A binder for this site on a Janibacter 4'-phosphopantetheinyl transferase family protein faced a mixed chemical problem: covering nonpolar side chains set among arginines, lysines, acids and exposed loop backbone, all of which give up water at a cost.

The target sequence: MRSPSVSTSPALVRWLSVADVDPAWHGLLDAGERGRYEVKGSDAERARFLGAAALMREVAAELAGCDRADVGLHRACPDCAEPHGRPVPTGAAAGWHVSASHSGLHVLVGGAARPLGVDVEVVRTAPPSPRLLERVLAPGEAVPADPEAFAHLWAAKEAYLKAIGTGLALSMSRVVVDAGEVGLRDETHPAGRLTRLDAPDGVVGWLCVL

The starting 68-residue minibinder: MTEDEYWELRALGKLLAYEFLRKNIDKMSDEELSKEFRKAARKEIPDLPDEQVRIMGEAIRFGDYDEL

Folding the sequences together gives this model.
């Protein structure tokens, strides 16, 4: 029997328009982040990255009651030595959790006392291909009725996968969503609770807290 | 290509990267990893043009959770 998730304090959730990203926030980046920033392929990609990195610090600082300049972000990958893992607050905000996502013109960040994930997705006009659906749907899961329903399912599963921090090891077809609860079919990781976020027009947003 | 087609390729690449990276990221250089991912992508979608394989592989290159 899978244990139900225990609800705790609500997450802090913030949206940021890419248009509102301040270039001066570059000063907040650590050396690893600056390297990643420099290799982005466009000004838009750099703005989304910078906005996410700054907003994660802002959210963590608000939760910890500290200055955002005193927040570090550590991104050790659990599977390799490269700095592309889930961001973990350090410094004055150590012990808190954050998650970021960006899509289109929007950046979404969540923070909480427990592990969490957030995801934002632009709603597409075309339906997903059968090939994509096969990789996303769990056995017996209903086919989404339209592209918006698919975007919701995708974002919910992404939020869960980010919350458990496995990103590299698990396929979406192993993730089962049921009535606001989400977990792995084989129950090898904790279940989470899903929350649909109020989102800007044209996108969907989801939060998962473990 | 259309924005929807681009997104589809990015989504498929992301899902394939989830499955692929667990087995390979610690065993290969970035260049070897990129090469092996291209082979996996073409096995998934035969005859995929190089530009579309590159789009599929962007998730591996950046690796950030907010991009995966």
């Amino acid at each position: 029997m899978r244990s139900p998730s225990v609800s705790t304090s609500p997450a802090l959730v913030r949206w940021l328009s890419v248009a509102d990203v301040d270039p001066a926030w570059h000063g907040l980046l650590d050396a690893g982040e600056r390297g990643r920033y420099e290799v982005k392929g466009s000004d838009a990609e750099r703005a989304r990255f910078l906005g996410a990195a700054a907003l994660m610090r802002e959210v963590a600082a608000e939760l910890a009651g500290c200055d955002r300049a005193d927040v570090g972000l550590h991104r050790a990958c659990p599977d390799c030595a490269e700095p592309h893992g889930r961001p973990v607050p350090t410094g004055a905000a150590a012990g808190w959790h954050v998650s970021a996502s960006h899509s289109g013109l929007h950046v979404l960040v969540g923070g909480a006392a427990r592990p969490l994930g957030v995801d934002v997705e632009v709603v597409r006009t075309a339906p997903p291909s059968p090939r994509l659906l096969e990789r996303v749907l769990a056995p017996g899961e209903a086919v989404p009725a339209d592209p918006e329903a698919f975007a919701h399912l995708w974002a919910a599963k992404e939020a869960y996968l980010k919350a458990i921090g496995t990103g590299l090891a698990l396929s979406m077809s192993r993730v089962v969503v049921d009535a606001g609860e989400v977990g792995l079919r084989d129950e090898t990781h904790p279940a989470g609770r899903l929350t649909r976020l109020d989102a800007p027009d044209g996108v969907v947003g989801w939060l998962c807290v473990l | 290509m259309t924005e929807d087609e681009y997104w589809e390729l990015r989504a498929l690449g992301k899902l394939l990267a989830y499955e692929f990276l667990r087995k390979n990221i610690d065993k290969m250089s970035d260049e070897e990893l990129s090469k092996e991912f291209r082979k996996a992508a073409r096995k998934e979608i035969p005859d995929l043009p190089d530009e579309q394989v590159r789009i599929m592989g962007e998730a591996i290159r950046f690796g950030d959770y907010d991009e995966l």

All structures, and all verdicts on whether a swap helped, hurt or preserved binding, were computed rather than measured.

E8D with P49T left the binder's predicted hold on the target tighter than at the start. On the first helix, the shorter aspartate kept the hydrogen bonds to target S129 and the contact with L132, and also settled against S129. Binder position 49 lay off the interface, so D8 was the likelier contributor, though neither swap was tested alone. This mutant became the current lead.

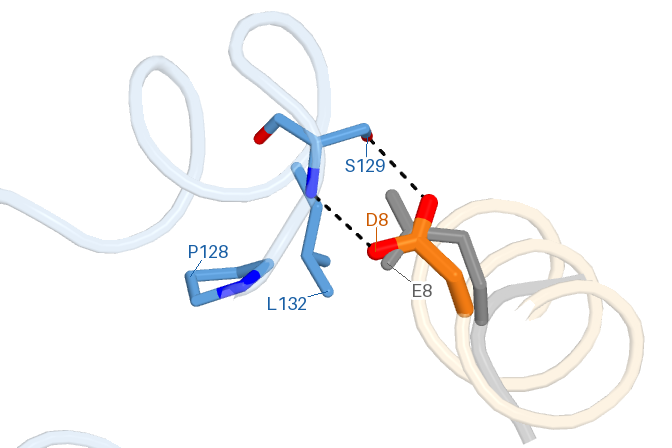
E8D beside target P128, S129 and L132, with the old side chain gray, the new one orange and target residues blue. Throughout, dashed lines are the polar contacts of just the one model drawn; the text goes by what most predictions agree on, which may be fewer bonds.

The D8N, R22D mutant seemed, as modelled, to bind far less strongly than the current lead. Neutral N8 lost the hydrogen bonds to target S129, suggesting that this loop preferred a carboxylate. D22 still touched target A169 but lacked the hydrogen bond R22 had made to its backbone.

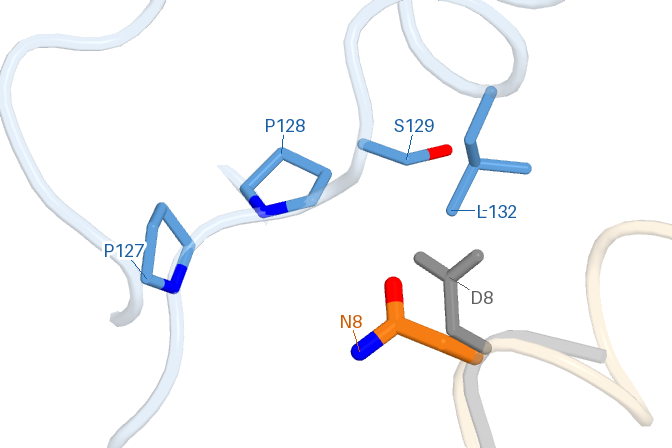
D8N near target P127, P128, S129 and L132.

Applied to the current lead, A11E with R22Q strongly disfavored predicted binding. No reliable bound arrangement emerged. Binder A11 had rested on target L132 and W154, where burying an acid would plausibly be costly, and Q22 may have weakened the link to target A169.

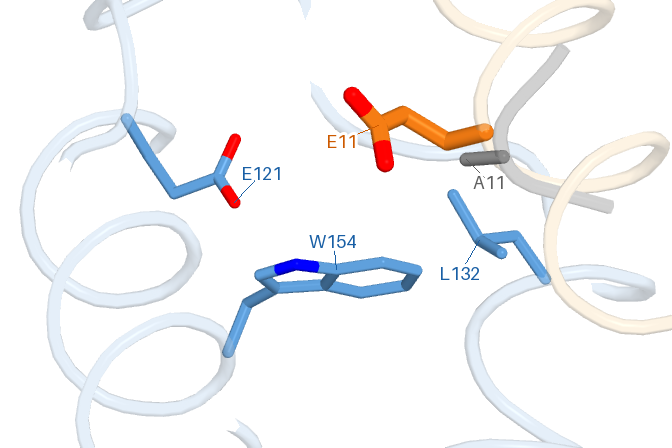
A11E with target E121, L132 and W154.

Introducing D8F and L21I brought a steep decline in expected binding. The ring at position 8 spread across the target from R124 to L132 and F150, but apparently could not make up for the lost hydrogen bonds to S129. I21 also gave up the leucine's contact with target L168.

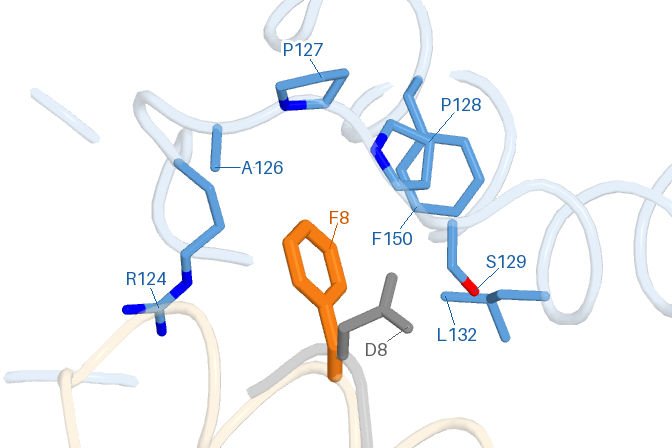
D8F among target R124, P128, S129, L132 and F150.

For the I25M, E67Y mutant, predicted binding persisted about unchanged. M25 stayed against target C80 and H84 while trading D79 for C77, and position 67, in the binder's tail, only grazed the target before and after. Neither swap was kept.

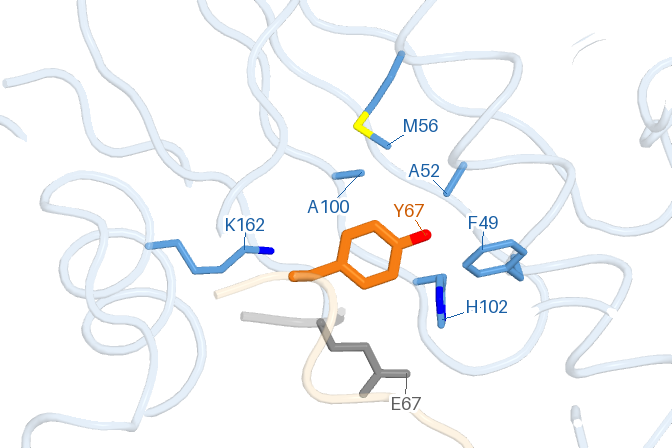
E67Y with target F49, A100, H102 and K162.

E19K, D26S, S34D and A40L together left the modelled hold tighter than the current lead's. The binder shifted, bringing its K14 and L15 onto target L168 and its Y18 onto G167, while its L15 and L16 drew back from target R135. S26 met target C80, whereas D26 had brushed target D79, so the swap may have relieved a repulsion between acids. K19 skimmed target A169, and positions 34 and 40, on the binder's second helix, made no lasting contact. All four swaps passed into the current lead, their separate effects unknown.

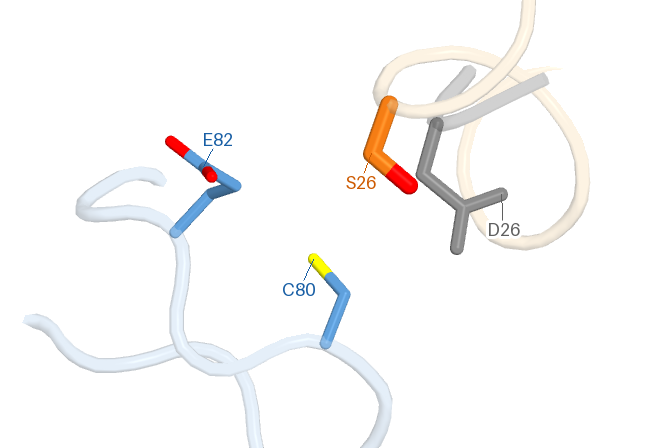
D26S near target C80 and E82, with the old binder laid onto the new pose.

The A11S, E67M mutant appeared in the prediction to bind less strongly than this new lead. S11 kept the contacts with target L132 and W154, but put a hydroxyl in nonpolar surroundings. M67 left target R86 and K162, whose positive charges had probably suited the glutamate.

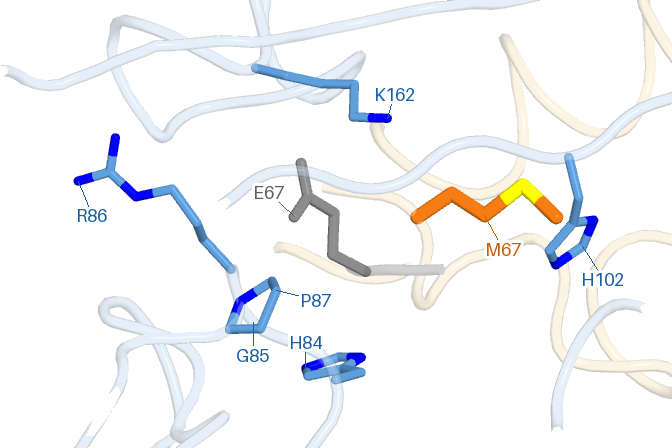
E67M near target R86, H102 and K162.

Applied to the current lead, L16V with E67L disfavored computed binding. V16 lost a faint contact with target R135, and L67 came away from target R86 and K162. Removing the acid from that basic patch looked the more probable cause.

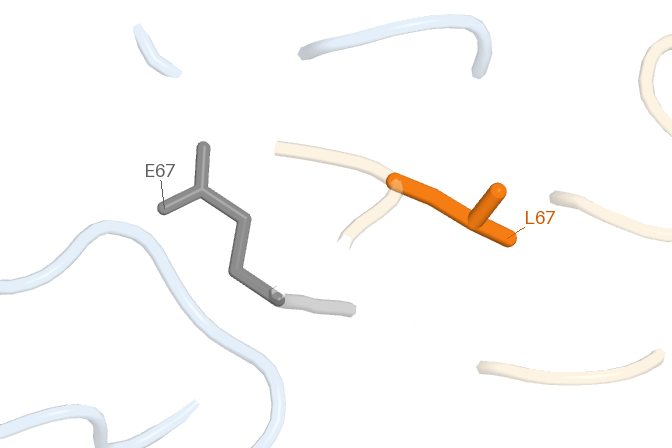
E67L, with the old binder laid onto the new pose and no target residue close enough to draw.

Introducing I25G and S26T produced a decline in predicted binding. Glycine erased a light touch on target H84, and T26 lay against target E82 instead of C80. Both new residues are poor helix formers, which may also have unsettled the end of the first helix.

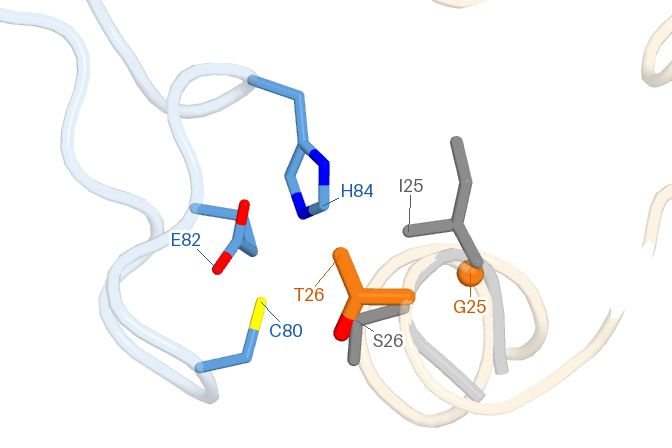
S26T and I25G beside target C80, E82 and H84.

For the A11L, E44I mutant, binding was predicted to deteriorate. L11 still met target L132 and W154, and binder position 44 kept its backbone hydrogen bond to target R135. The contacts did not explain the loss, though leucine may have crowded a space that fitted alanine.

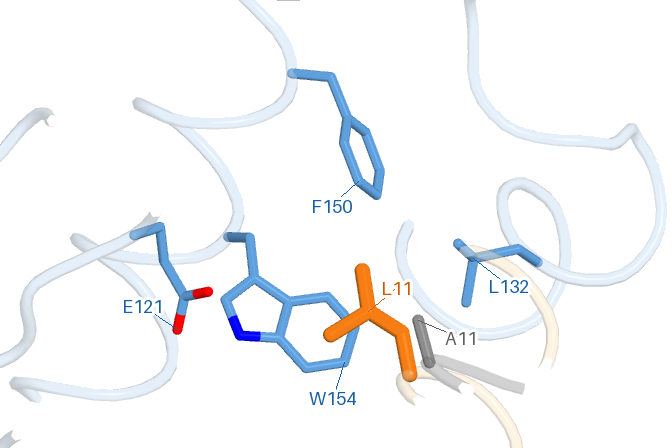
A11L among target E121, L132, F150 and W154.

Y18R with D34S left the expected hold looser than the current lead's. R18 formed a salt bridge with target E158 but abandoned the tyrosine's seat on G167, L168 and A169, and binder K14 and L15 also left L168. With position 34 off the interface, the exchange of packing for an ion pair looked a poor one.

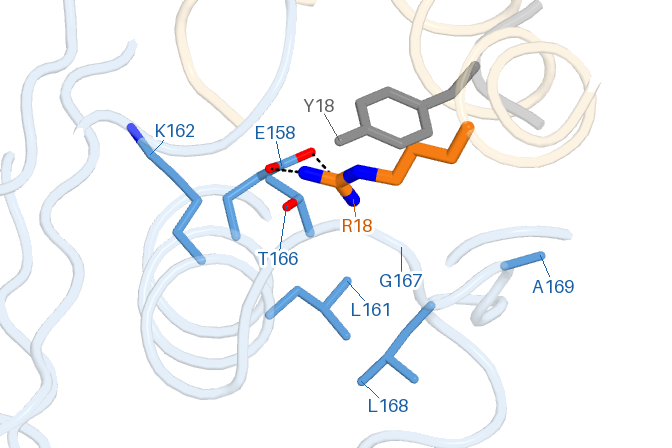
Y18R with target E158, G167, L168 and A169.

By computation, the D8V, L12E mutant seemed to bind far less strongly than the current lead. It could not be placed on the target with confidence. Valine had no means of repeating the side-chain hydrogen bonds of D8 to target S129, and E12 put a charge where leucine had covered target R131 and L132. Either could have done the damage.

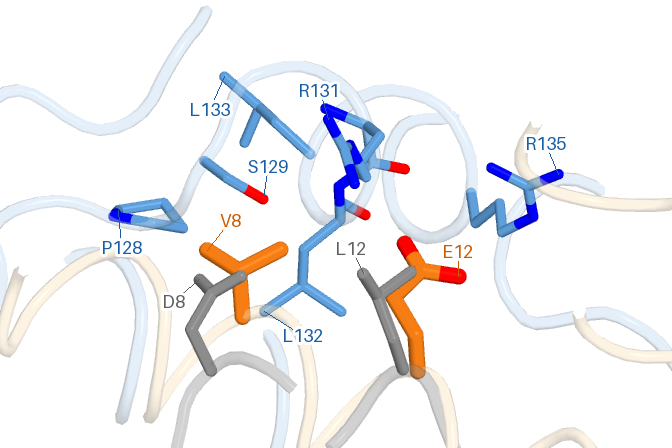
D8V and L12E, laid onto the earlier design's pose, near target S129, R131, L132 and R135.

Applied to the current lead, L15I with D64L disfavored modelled binding. I15 held on to target W154 but exchanged L168 for R135. L64 lost the aspartate's salt bridges with target K40 and R48, and escaping the nearby negative charge of target E45 apparently did not compensate.

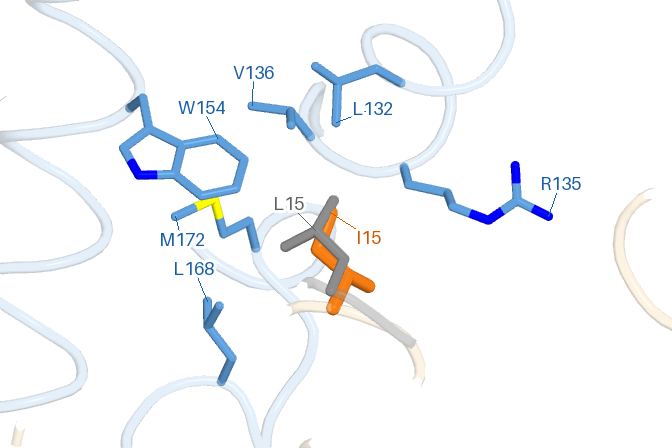
L15I among target R135, W154, L168 and M172.

Introducing D8E, Y18R, K23E and D30E gave a decline in computed binding. The binder shifted, yet E8 preserved the hydrogen bonds to target S129, while E23 stayed clear and E30 only brushed target H84. R18 again chose target E158 over the loop around L168, and binder K14 and L15 again left that leucine, strengthening the case for tyrosine at 18.

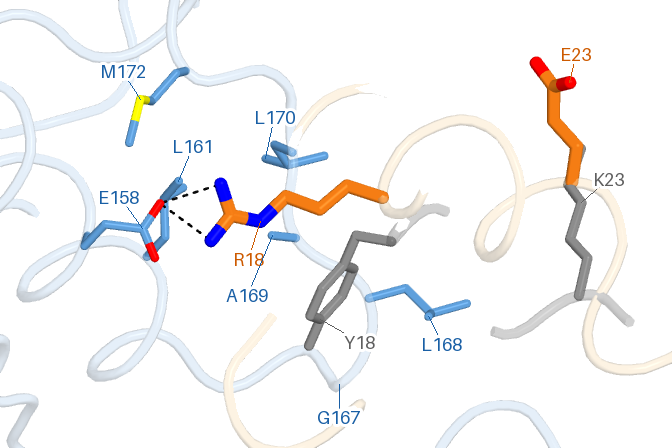
Y18R and K23E with target E158, G167, L168 and A169.

For the I45M, L48I mutant, binding was expected to deteriorate. In a binder loop, I45 had leaned on target R131 and R135, whereas M45 reached only R131. Binder position 48 remained marginal, so weaker support for R135 was one possible cause, although binder L15 picked up contact there.

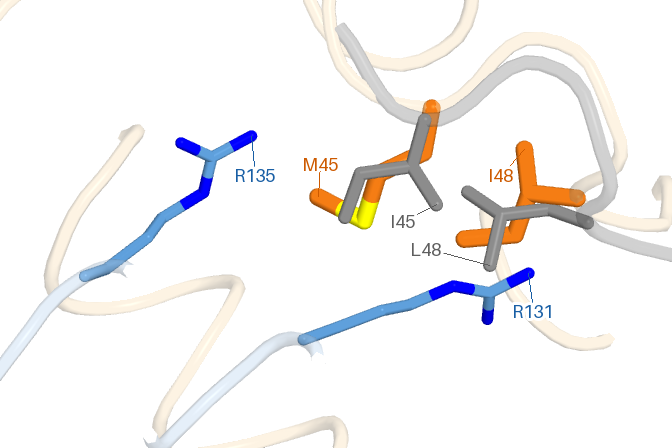
I45M and L48I beside target R131 and R135.

L15Y with D66G left the predicted hold much looser than the current lead's. The bulkier Y15 lost target W154 and lay instead against R135, L168 and S171. G66 forfeited a salt bridge with target K162 and a backbone hydrogen bond to R36, so both helix and tail were disturbed.

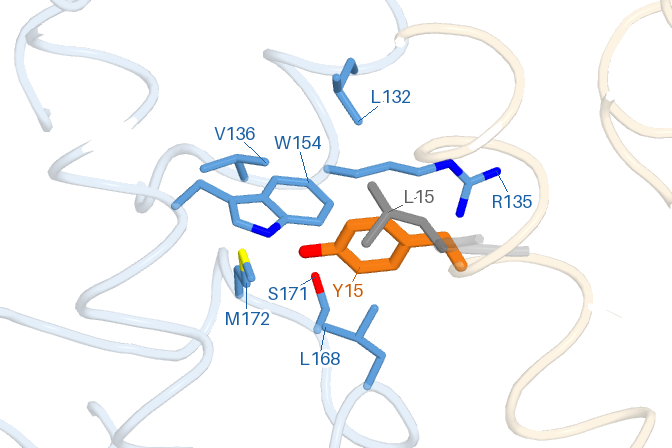
L15Y near target R135, W154, L168 and S171.

The S29D, G57A mutant seemed, in the model, to bind more strongly than the current lead, and both swaps were kept. Neither position made lasting contact with the target, so the contacts offered no explanation. Alanine may have steadied the third helix, and aspartate may have capped the start of the second.

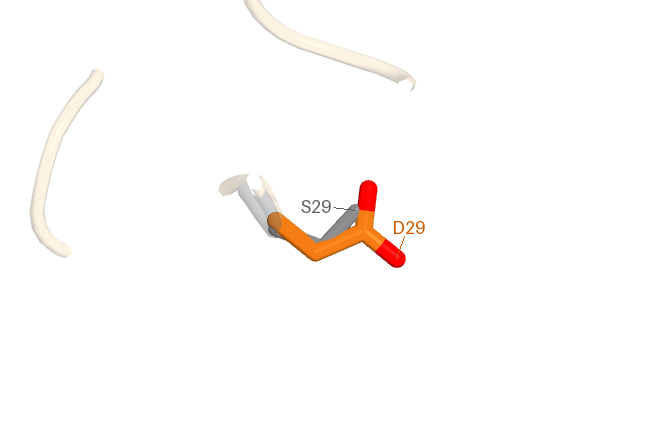
S29D, with no target residue close enough to draw.

That mutant was the best overall, with predicted binding far better than at the start. It carried E8D, E19K, D26S, S29D, S34D, A40L, P49T and G57A.

Its sequence: MTEDEYWDLRALGKLLAYKFLRKNISKMDDEELDKEFRKLARKEIPDLTDEQVRIMAEAIRFGDYDEL

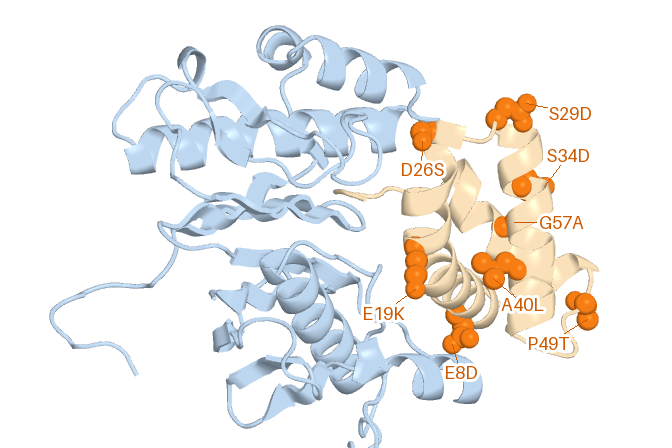
The final complex, with the target pale blue, the binder pale orange and side chains that differ from the start as orange spheres.

The predictions favored a first helix anchored by acids, with D4 hydrogen-bonded to target T125 and A126, and D8 to S129. A fitted nonpolar face followed: small A11 against target L132 and W154, L12 against R131 and L132, L15 between W154 and L168, and aromatic Y18 along G167 to A169. Beside it, binder K14 and R22 paired with target E158 and D79, and binder I45 rested on target R135. In the tail, the predictions favored acids, with D64 facing target K40 and R48, and D66 and E67 facing K162.

Because swaps always came in groups, each positional preference remained an inference. The mutants that fared worse suggested avoiding an uncharged residue at binder position 8, anything larger or more polar than alanine at 11, charge at 12 or 18, a reshaped side chain at 15 or 45, and the removal of tail acids once they had engaged the target's basic residues.